# Designing a minibinder for a VOC domain-containing protein from Sordariomycetes

Target sequence: MHLVHDQRSVDMLEIPLPRGPVNYPTEKNRSAGKSQRFTKRPAPVHKLGHFGVRTTGFANAHEFYCSRFNFFASDILHDAENIDRTVFYRLNRGEEEVDHHVFFAEGPSYKIHHSSFETHDFDTQVLGHDWLREKGHKNCWGVGRHILGSQIFDYWFDPSGFIFEHYVDGDLLTADEPTHRSQAGPGRIHVWGPEVPSSFLE

Starting binder sequence: GEEEEFRENLRQLEEFARAMFRQVEEKASKLDSEASRAAARAFARMMLRFFFSEMMGEELFEKFEKEVFGN

Computed backbone of the complex, before any changes:
Amino acid sequence: MHLVHDQRSVDMLEIPLPRGPVNYPTEKNRSAGKSQRFTKRPAPVHKLGHFGVRTTGFANAHEFYCSRFNFFASDILHDAENIDRTVFYRLNRGEEEVDHHVFFAEGPSYKIHHSSFETHDFDTQVLGHDWLREKGHKNCWGVGRHILGSQIFDYWFDPSGFIFEHYVDGDLLTADEPTHRSQAGPGRIHVWGPEVPSSFLE
Amino acid sequence: GEEEEFRENLRQLEEFARAMFRQVEEKASKLDSEASRAAARAFARMMLRFFFSEMMGEELFEKFEKEVFGN
Repeated sequence: MHLVHDQRSVDMLEIPLPRGPVNYPTEKNRSAGKSQRFTKRPAPVHKLGHFGVRTTGFANAHEFYCSRFNFFASDILHDAENIDRTVFYRLNRGEEEVDHHVFFAEGPSYKIHHSSFETHDFDTQVLGHDWLREKGHKNCWGVGRHILGSQIFDYWFDPSGFIFEHYVDGDLLTADEPTHRSQAGPGRIHVWGPEVPSSFLE
Repeated sequence: GEEEEFRENLRQLEEFARAMFRQVEEKASKLDSEASRAAARAFARMMLRFFFSEMMGEELFEKFEKEVFGN
């Protein structure tokens, strides 16, 4: 598996503080003469972030997980026939702000769709993208920005064919955020970036 | 009652975990070295711990893990 197999290449996981300041047209946050320098290298992984899973009998699975476990639905996607097919869960931790925890989508069997790892920031993620491409790894889908949760995403295939994701800048929610429901479809799952490939949708 | 529902919940979670590990075993068998296959399995166990431990707590997860994976 790429991340396990190539973990040695990311043993430089210390992330400097403070975070690199960003200049905007009307707000210059870097001092004059303090030039940024960047190195193309594997994206530094901060943590295991979340999972994507295919499940059978979506309605029954959704009811099972919501009624018996500490899962709150953040978003539900329905198909053109208005049948729910996908859910994005977060953990209920009251007023604590939490990241996305697990995604379930209907499929013919239970299986792993993707694992997901939070990296450092936009620059280091894109530098890591270029590094993986130059090493000949197979990109699945990325770099882009998700609509539901705002993550800047980058999906890759590991040597076994599992999909892994690097992401940054995802939304956080509290328990009082209501479930949002929307229709799935082309152009409805990412804000910018390449079009979703069929291999991701399988 | 509650004991029967608990057993049913464990059975459904076990079925799910076994299906996921069957997928991992299938994909891991295509890797060229035993070290790579062992690493893939260890990673899959870590991902499942991440997935299940928040749902059931550490004590129950450890019992579940032992029952499913035999240690």

All structures and binding effects described here are computed predictions, not experimental measurements.

## 1. What do Ala19Pro and Phe43Tyr do to the starting binder?

The pair is predicted to strengthen binding greatly, and becomes the baseline. On the binder's second helix, Tyr43 keeps the old ring's contact with target Phe117, and its added hydroxyl suits a hydrogen bond to target Ser115. On the first helix, Pro19 only grazes target Tyr110, where alanine packed. The new bond may help, but neither mutation is tested alone.

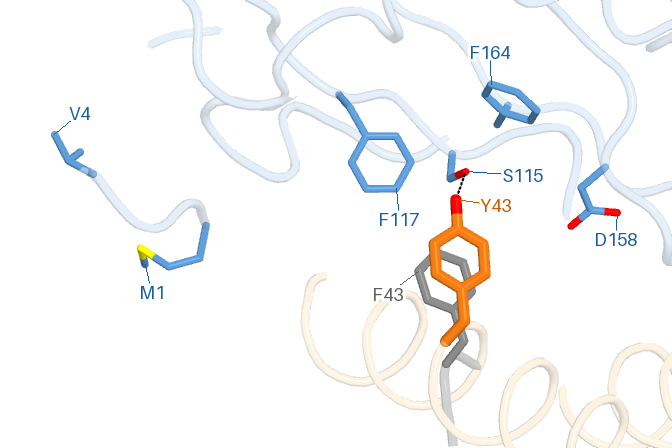
Phe43Tyr near target Ser115 and Phe117, with the old side chain gray, the new one orange and target residues blue. These views use one predicted model apiece and draw its polar contacts as dashes; the text follows the consensus of the predictions, so the two can differ.

## 2. How does the binder respond to Gln23Arg, Met47Ala, Leu48Glu and Phe50Ile?

It is predicted to bind far worse, with no reliable placement on the target. In the baseline, Gln23 hydrogen-bonds to the backbone of target Ile112, while binder Met47, Leu48 and Phe50 all touch target Phe51. Shrinking two of these and charging the third probably undermines the hydrophobic packing.

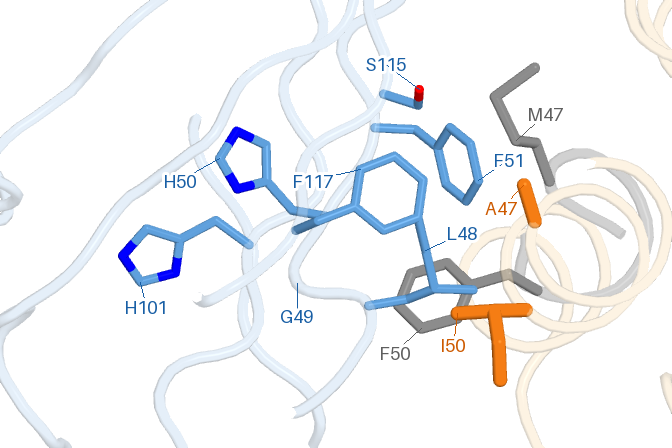
Phe50Ile and Met47Ala near target Leu48, Phe51 and His101.

## 3. What follows from Gln12Glu, Lys27Arg and Ala28Thr?

Together they are predicted to weaken binding. On the first helix, Glu12 still lies against target Phe64, Arg27 adds a hydrogen bond to the backbone of target Gly161, and Thr28 brushes target Ser160. Elsewhere, binder Val24 loses target Phe162 and binder Phe51 loses target Phe71, which may outweigh the added bond.

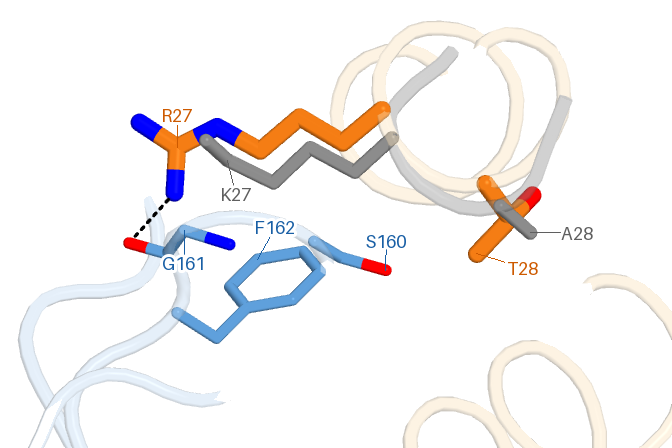
Lys27Arg and Ala28Thr beside target Ser160, Gly161 and Phe162.

## 4. What happens with Leu13Glu, Phe16Tyr and Phe51Arg?

These are predicted to destabilize the complex severely, and the model cannot settle on a pose. Binder Leu13 and Phe16 rest on the aromatic patch around target Phe64, and binder Phe51 nestles among target Phe51, Tyr65, Phe71, Val102 and Phe104. Burying charge in such oily surroundings is costly, which makes Glu13 and Arg51 the likely culprits.

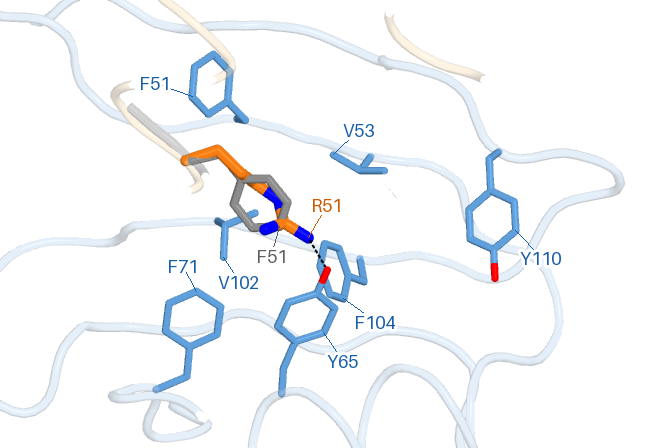
Phe51Arg among target Phe51, Tyr65, Phe71, Val102 and Phe104.

## 5. Where do Met20Thr, Gln23Ile and Phe50Tyr lead?

Again the design is predicted to bind much worse, and its position is uncertain. Binder Met20 spans target Val53, Tyr110, Lys111 and Ile112, a reach threonine probably lacks. Isoleucine's side chain cannot replace Gln23's hydrogen bond, and Tyr50 adds a hydroxyl to a ring that packed near target His101. Any of these could contribute.

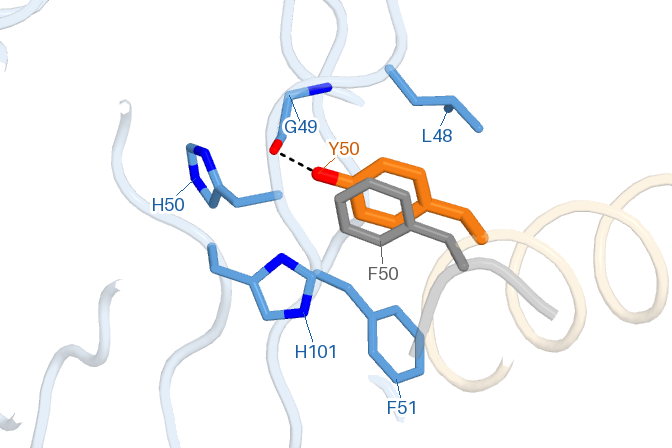
Phe50Tyr near target Leu48, His50, Phe51 and His101.

## 6. What is the effect of Asn9Met, Leu13Tyr, Leu31Lys and Met47Asn?

The set is predicted to weaken binding sharply, leaving no trustworthy pose. Methionine gives up the amide of Asn9, which hydrogen-bonds to target Arg68, and lysine puts a charge where loop residue Leu31 meets target Ser160. Tyr13 may crowd target Phe64 and Phe69, while polar Asn47 seems a poor partner for target Phe51.

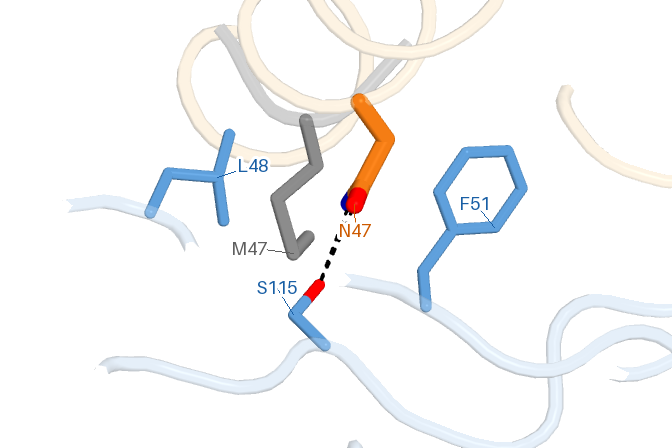
Met47Asn near target Leu48, Phe51 and Ser115.

## 7. How do Gln12Glu and Glu15Arg work together?

The binder is predicted to bind worse. Its residue 12 stays on target Phe64, and residue 15 has no lasting target contact before or after. Binder Met20 loses touch with target Tyr110, but the mutated residues' own contacts do not explain the decline.

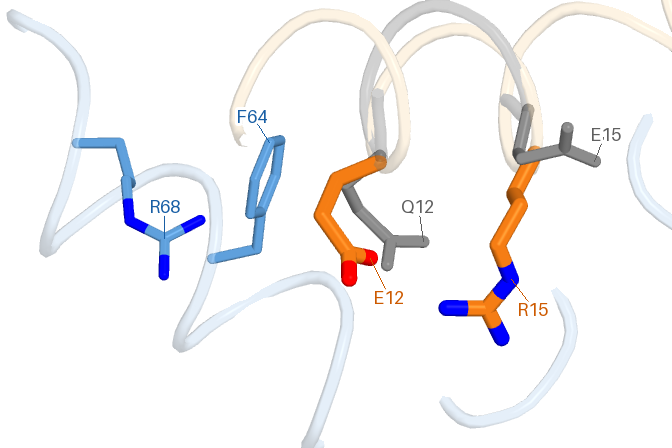
Gln12Glu and Glu15Arg with target Phe64 and Arg68.

## 8. What comes of Phe16Leu, Phe50Arg and Glu54Tyr?

This combination is predicted to destabilize the complex. Tyr54 packs against target Phe51, Leu91 and His101, where glutamate made little contact. However, the smaller Leu16 keeps target Tyr110 but loses Phe64 and Tyr65, and Arg50 keeps target Phe51 but loses Leu48, His50 and His101. The new ring apparently cannot make up for those removed.

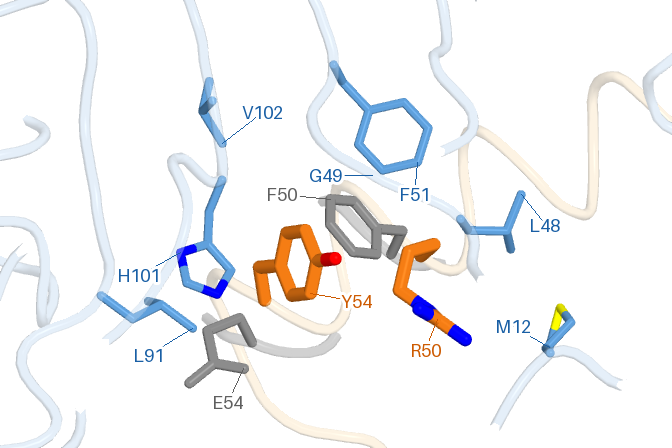
Phe50Arg and Glu54Tyr near target Leu48, Phe51, Leu91 and His101.

## 9. What changes with Gln12Leu, Phe16Tyr, Phe50Asn and Phe51Tyr?

The mutations are predicted to weaken binding. Leu12 stays on target Phe64, and Tyr16 extends its contacts to target Ala61. On the second helix, Asn50 retains only target Leu48, and Tyr51 loses target Tyr65 and Phe71. A hydroxyl may fit that hydrophobic pocket poorly, though the smaller residue 50 could matter as much.

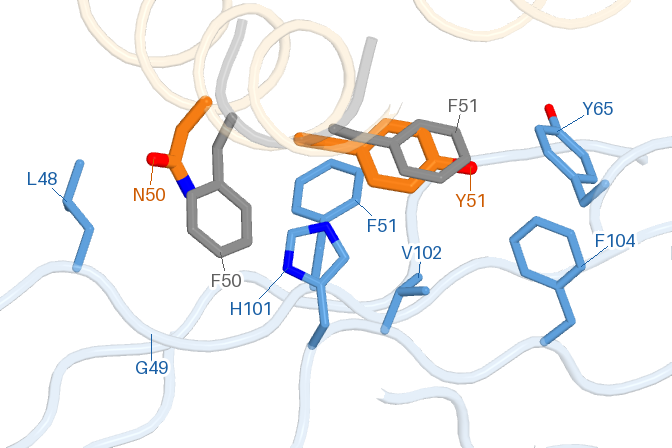
Phe51Tyr and Phe50Asn near target Leu48, Phe51, Tyr65 and Phe104.

## 10. What do Leu13Met, Ala44His and Met47Leu do?

This design is predicted to bind far better, and becomes the baseline. Ala44 made no lasting contact, whereas histidine, both polar and aromatic, hydrogen-bonds to target Asp158 and packs against target Phe162. Leu47 keeps target Phe51 and exchanges Ser115 for the hydrophobic Leu48 and Phe117. Met13 trades target Phe64 for Tyr65 while keeping Phe69.

These changes plausibly share the gain, which comes even though binder Tyr43 loses its bond to target Ser115.

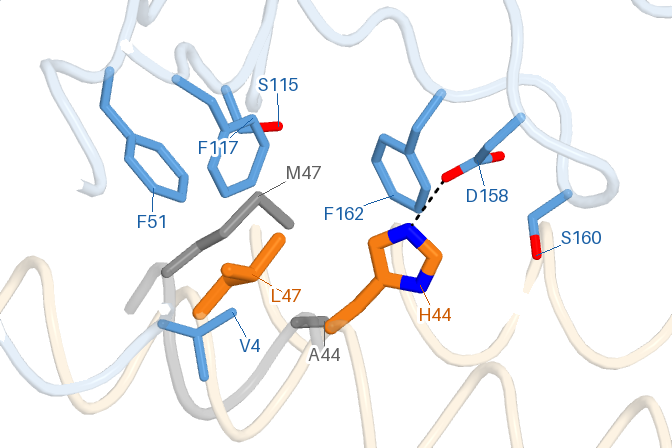
Met47Leu and Ala44His near target Phe51, Phe117, Asp158 and Phe162.

## 11. How does the complex respond to Phe16Arg and Ala40Leu?

The pair is predicted to destabilize it greatly. Arg16 gains target Phe64 but loses Val53 and Phe104, hydrophobic partners ill suited to a charge. The larger Leu40 reaches target Ser160 and Phe162. The binder shifts, and its His44 loses both target Asp158 and Phe162, perhaps because Leu40 competes for space.

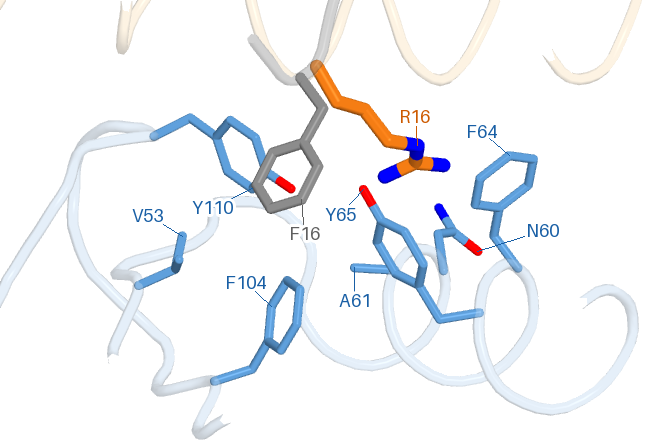
Phe16Arg near target Val53, Phe64, Tyr65, Phe104 and Tyr110.

## 12. What follows from Ala28Val, Phe50Trp and Glu54Gly?

The design is predicted to bind about as well as the baseline, which stays in place. Phe50 now packs only against target Leu48, and the broader tryptophan also covers target Gly49, His50, Phe51 and His101. Gly54 gives up the salt bridge to target Arg93, while residue 28 still only skims target Ser160. Gain and loss may cancel.

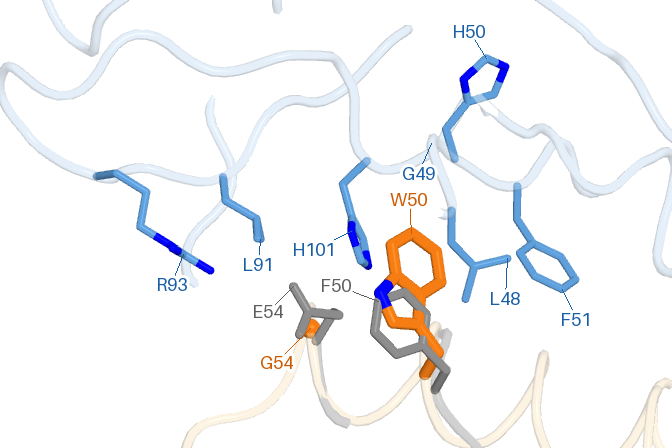
Phe50Trp and Glu54Gly near target His50, Phe51, Arg93 and His101.

## 13. What happens with Glu5Arg, Arg11Ala, Phe16Met and Ala28Thr?

They are predicted to strengthen binding, and are carried forward as the baseline. Glu5 hardly met target Arg68, but Arg5 packs against it despite their like charges and hydrogen-bonds to the backbone of target Ser67. Nearby, binder Glu8 gains a salt bridge to target Arg68, and binder Asn9 packs on target Arg68 and Phe69.

Met16 keeps target Tyr65 and Tyr110 but loses Val53 and Phe104, and residues 11 and 28 still make little or no contact. Better anchoring of the first helix's start is a plausible explanation.

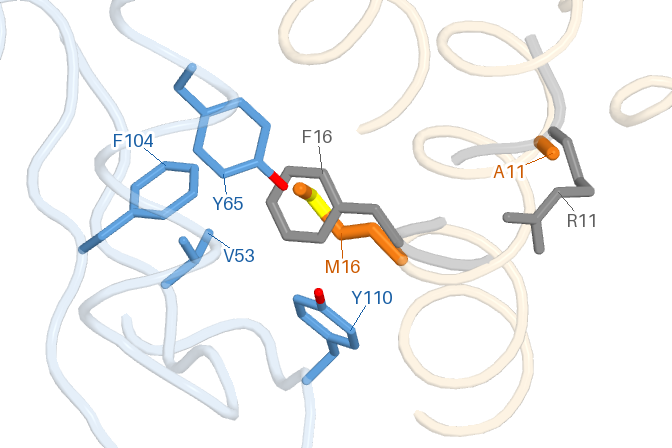
Phe16Met and Arg11Ala with target Val53, Tyr65, Phe104 and Tyr110.

## 14. What is the effect of Gln12Glu and Lys27Arg?

They are predicted to leave binding essentially unchanged, and are not kept. Like glutamine, Glu12 packs on target Phe64 and hydrogen-bonds to target Tyr110. Arg27 adds a bond to the backbone of target Gly161, but sits near the positive target Lys111, which may offset the benefit.

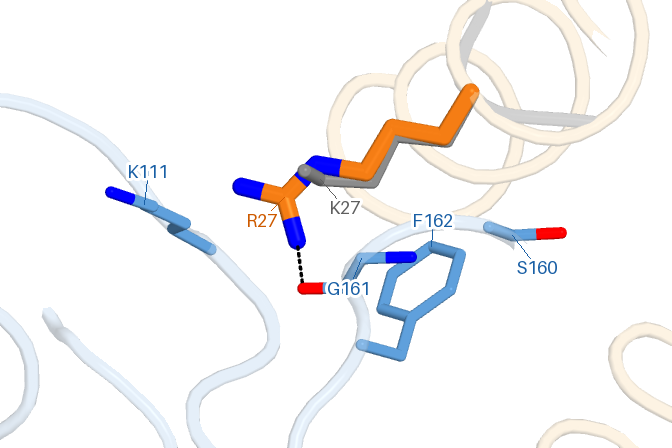
Lys27Arg near target Lys111, Ser160, Gly161 and Phe162.

## 15. Where do Leu31Phe and Leu47Phe lead?

With these, the binder is predicted to bind much worse. In the loop, Phe31 adds target Ser160 to its contact with Pro159, while Phe47 meets the same target Leu48, Phe51 and Phe117 as leucine. These contacts do not explain the drop. The extra bulk may disturb the fit, since binder Glu8 loses its salt bridge and Asn9 its packing with target Arg68.

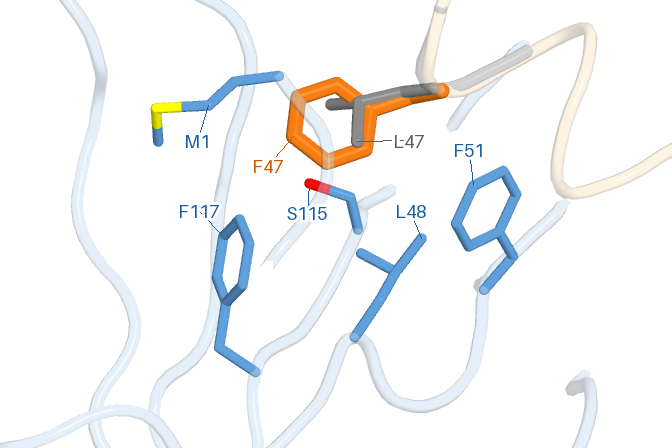
Leu47Phe near target Leu48, Phe51 and Phe117.

## 16. What comes of Arg5Met, Glu15Gln, Thr28Lys and Leu48Phe?

The set is predicted to weaken binding greatly. Met5 loses arginine's hold on target Ser67 and Arg68, and binder Glu8 and Asn9 lose contacts with target Arg68 too. Phe48 no longer packs against target Ile112. Gln15 settles onto target Tyr110 and Lys28 remains marginal, so the losses at positions 5 and 48 seem the likelier causes.

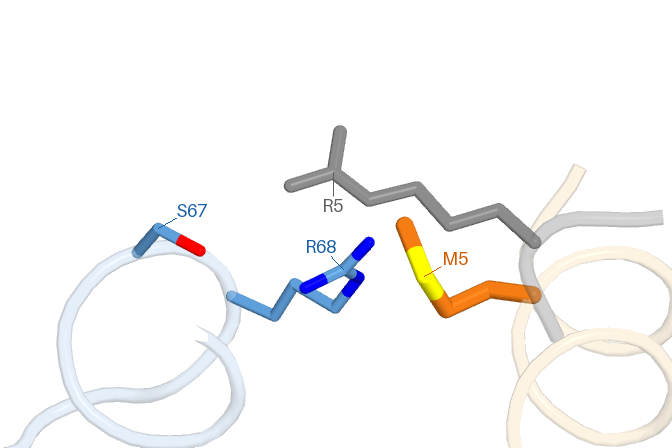
Arg5Met beside target Ser67 and Arg68.

## Which design ranks highest?

Design 13 is predicted to bind far better than the starting binder, with a confidently modelled interface. It carries Glu5Arg, Arg11Ala, Leu13Met, Phe16Met, Ala19Pro, Ala28Thr, Phe43Tyr, Ala44His and Met47Leu.

Final sequence: GEEERFRENLAQMEEMARPMFRQVEEKTSKLDSEASRAAARAYHRMLLRFFFSEMMGEELFEKFEKEVFGN

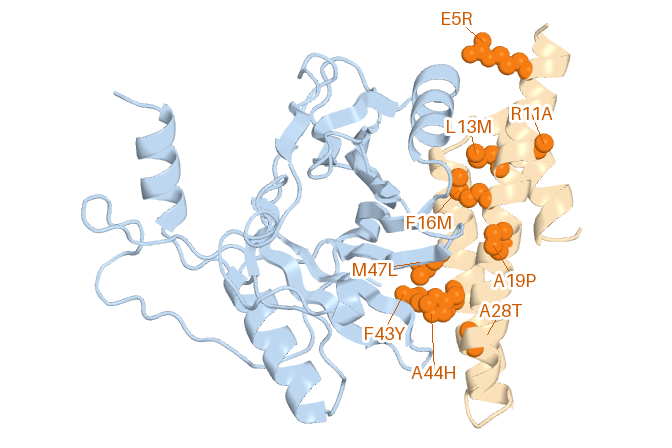
The final complex, with the target pale blue, the binder pale orange and side chains that differ from the start as orange spheres.

## What does this target want from a binder?

The predictions favor a hydrophobic center, although every mutation is judged alongside others. Binder Phe51 and Leu47 cover the strands around target Phe51, and binder Met20 and Leu48 meet target Ile112. Methionines at binder positions 13, 16 and 55 surround target Tyr65. Binder position 50 does best with phenylalanine or tryptophan.

Around this center, the predictions favor well-placed polar groups: binder Arg5, Glu8 and Asn9 at target Ser67 and Arg68, Gln23 at the backbone of target Ile112, and His44 at target Asp158 and Phe162.

They disfavor designs with charge at binder positions 13, 16, 48 or 51, small or polar residues at 20 or 47, or phenylalanine at 47 or 48. An added hydrogen bond, such as that of binder Arg27, does not guarantee better predicted binding.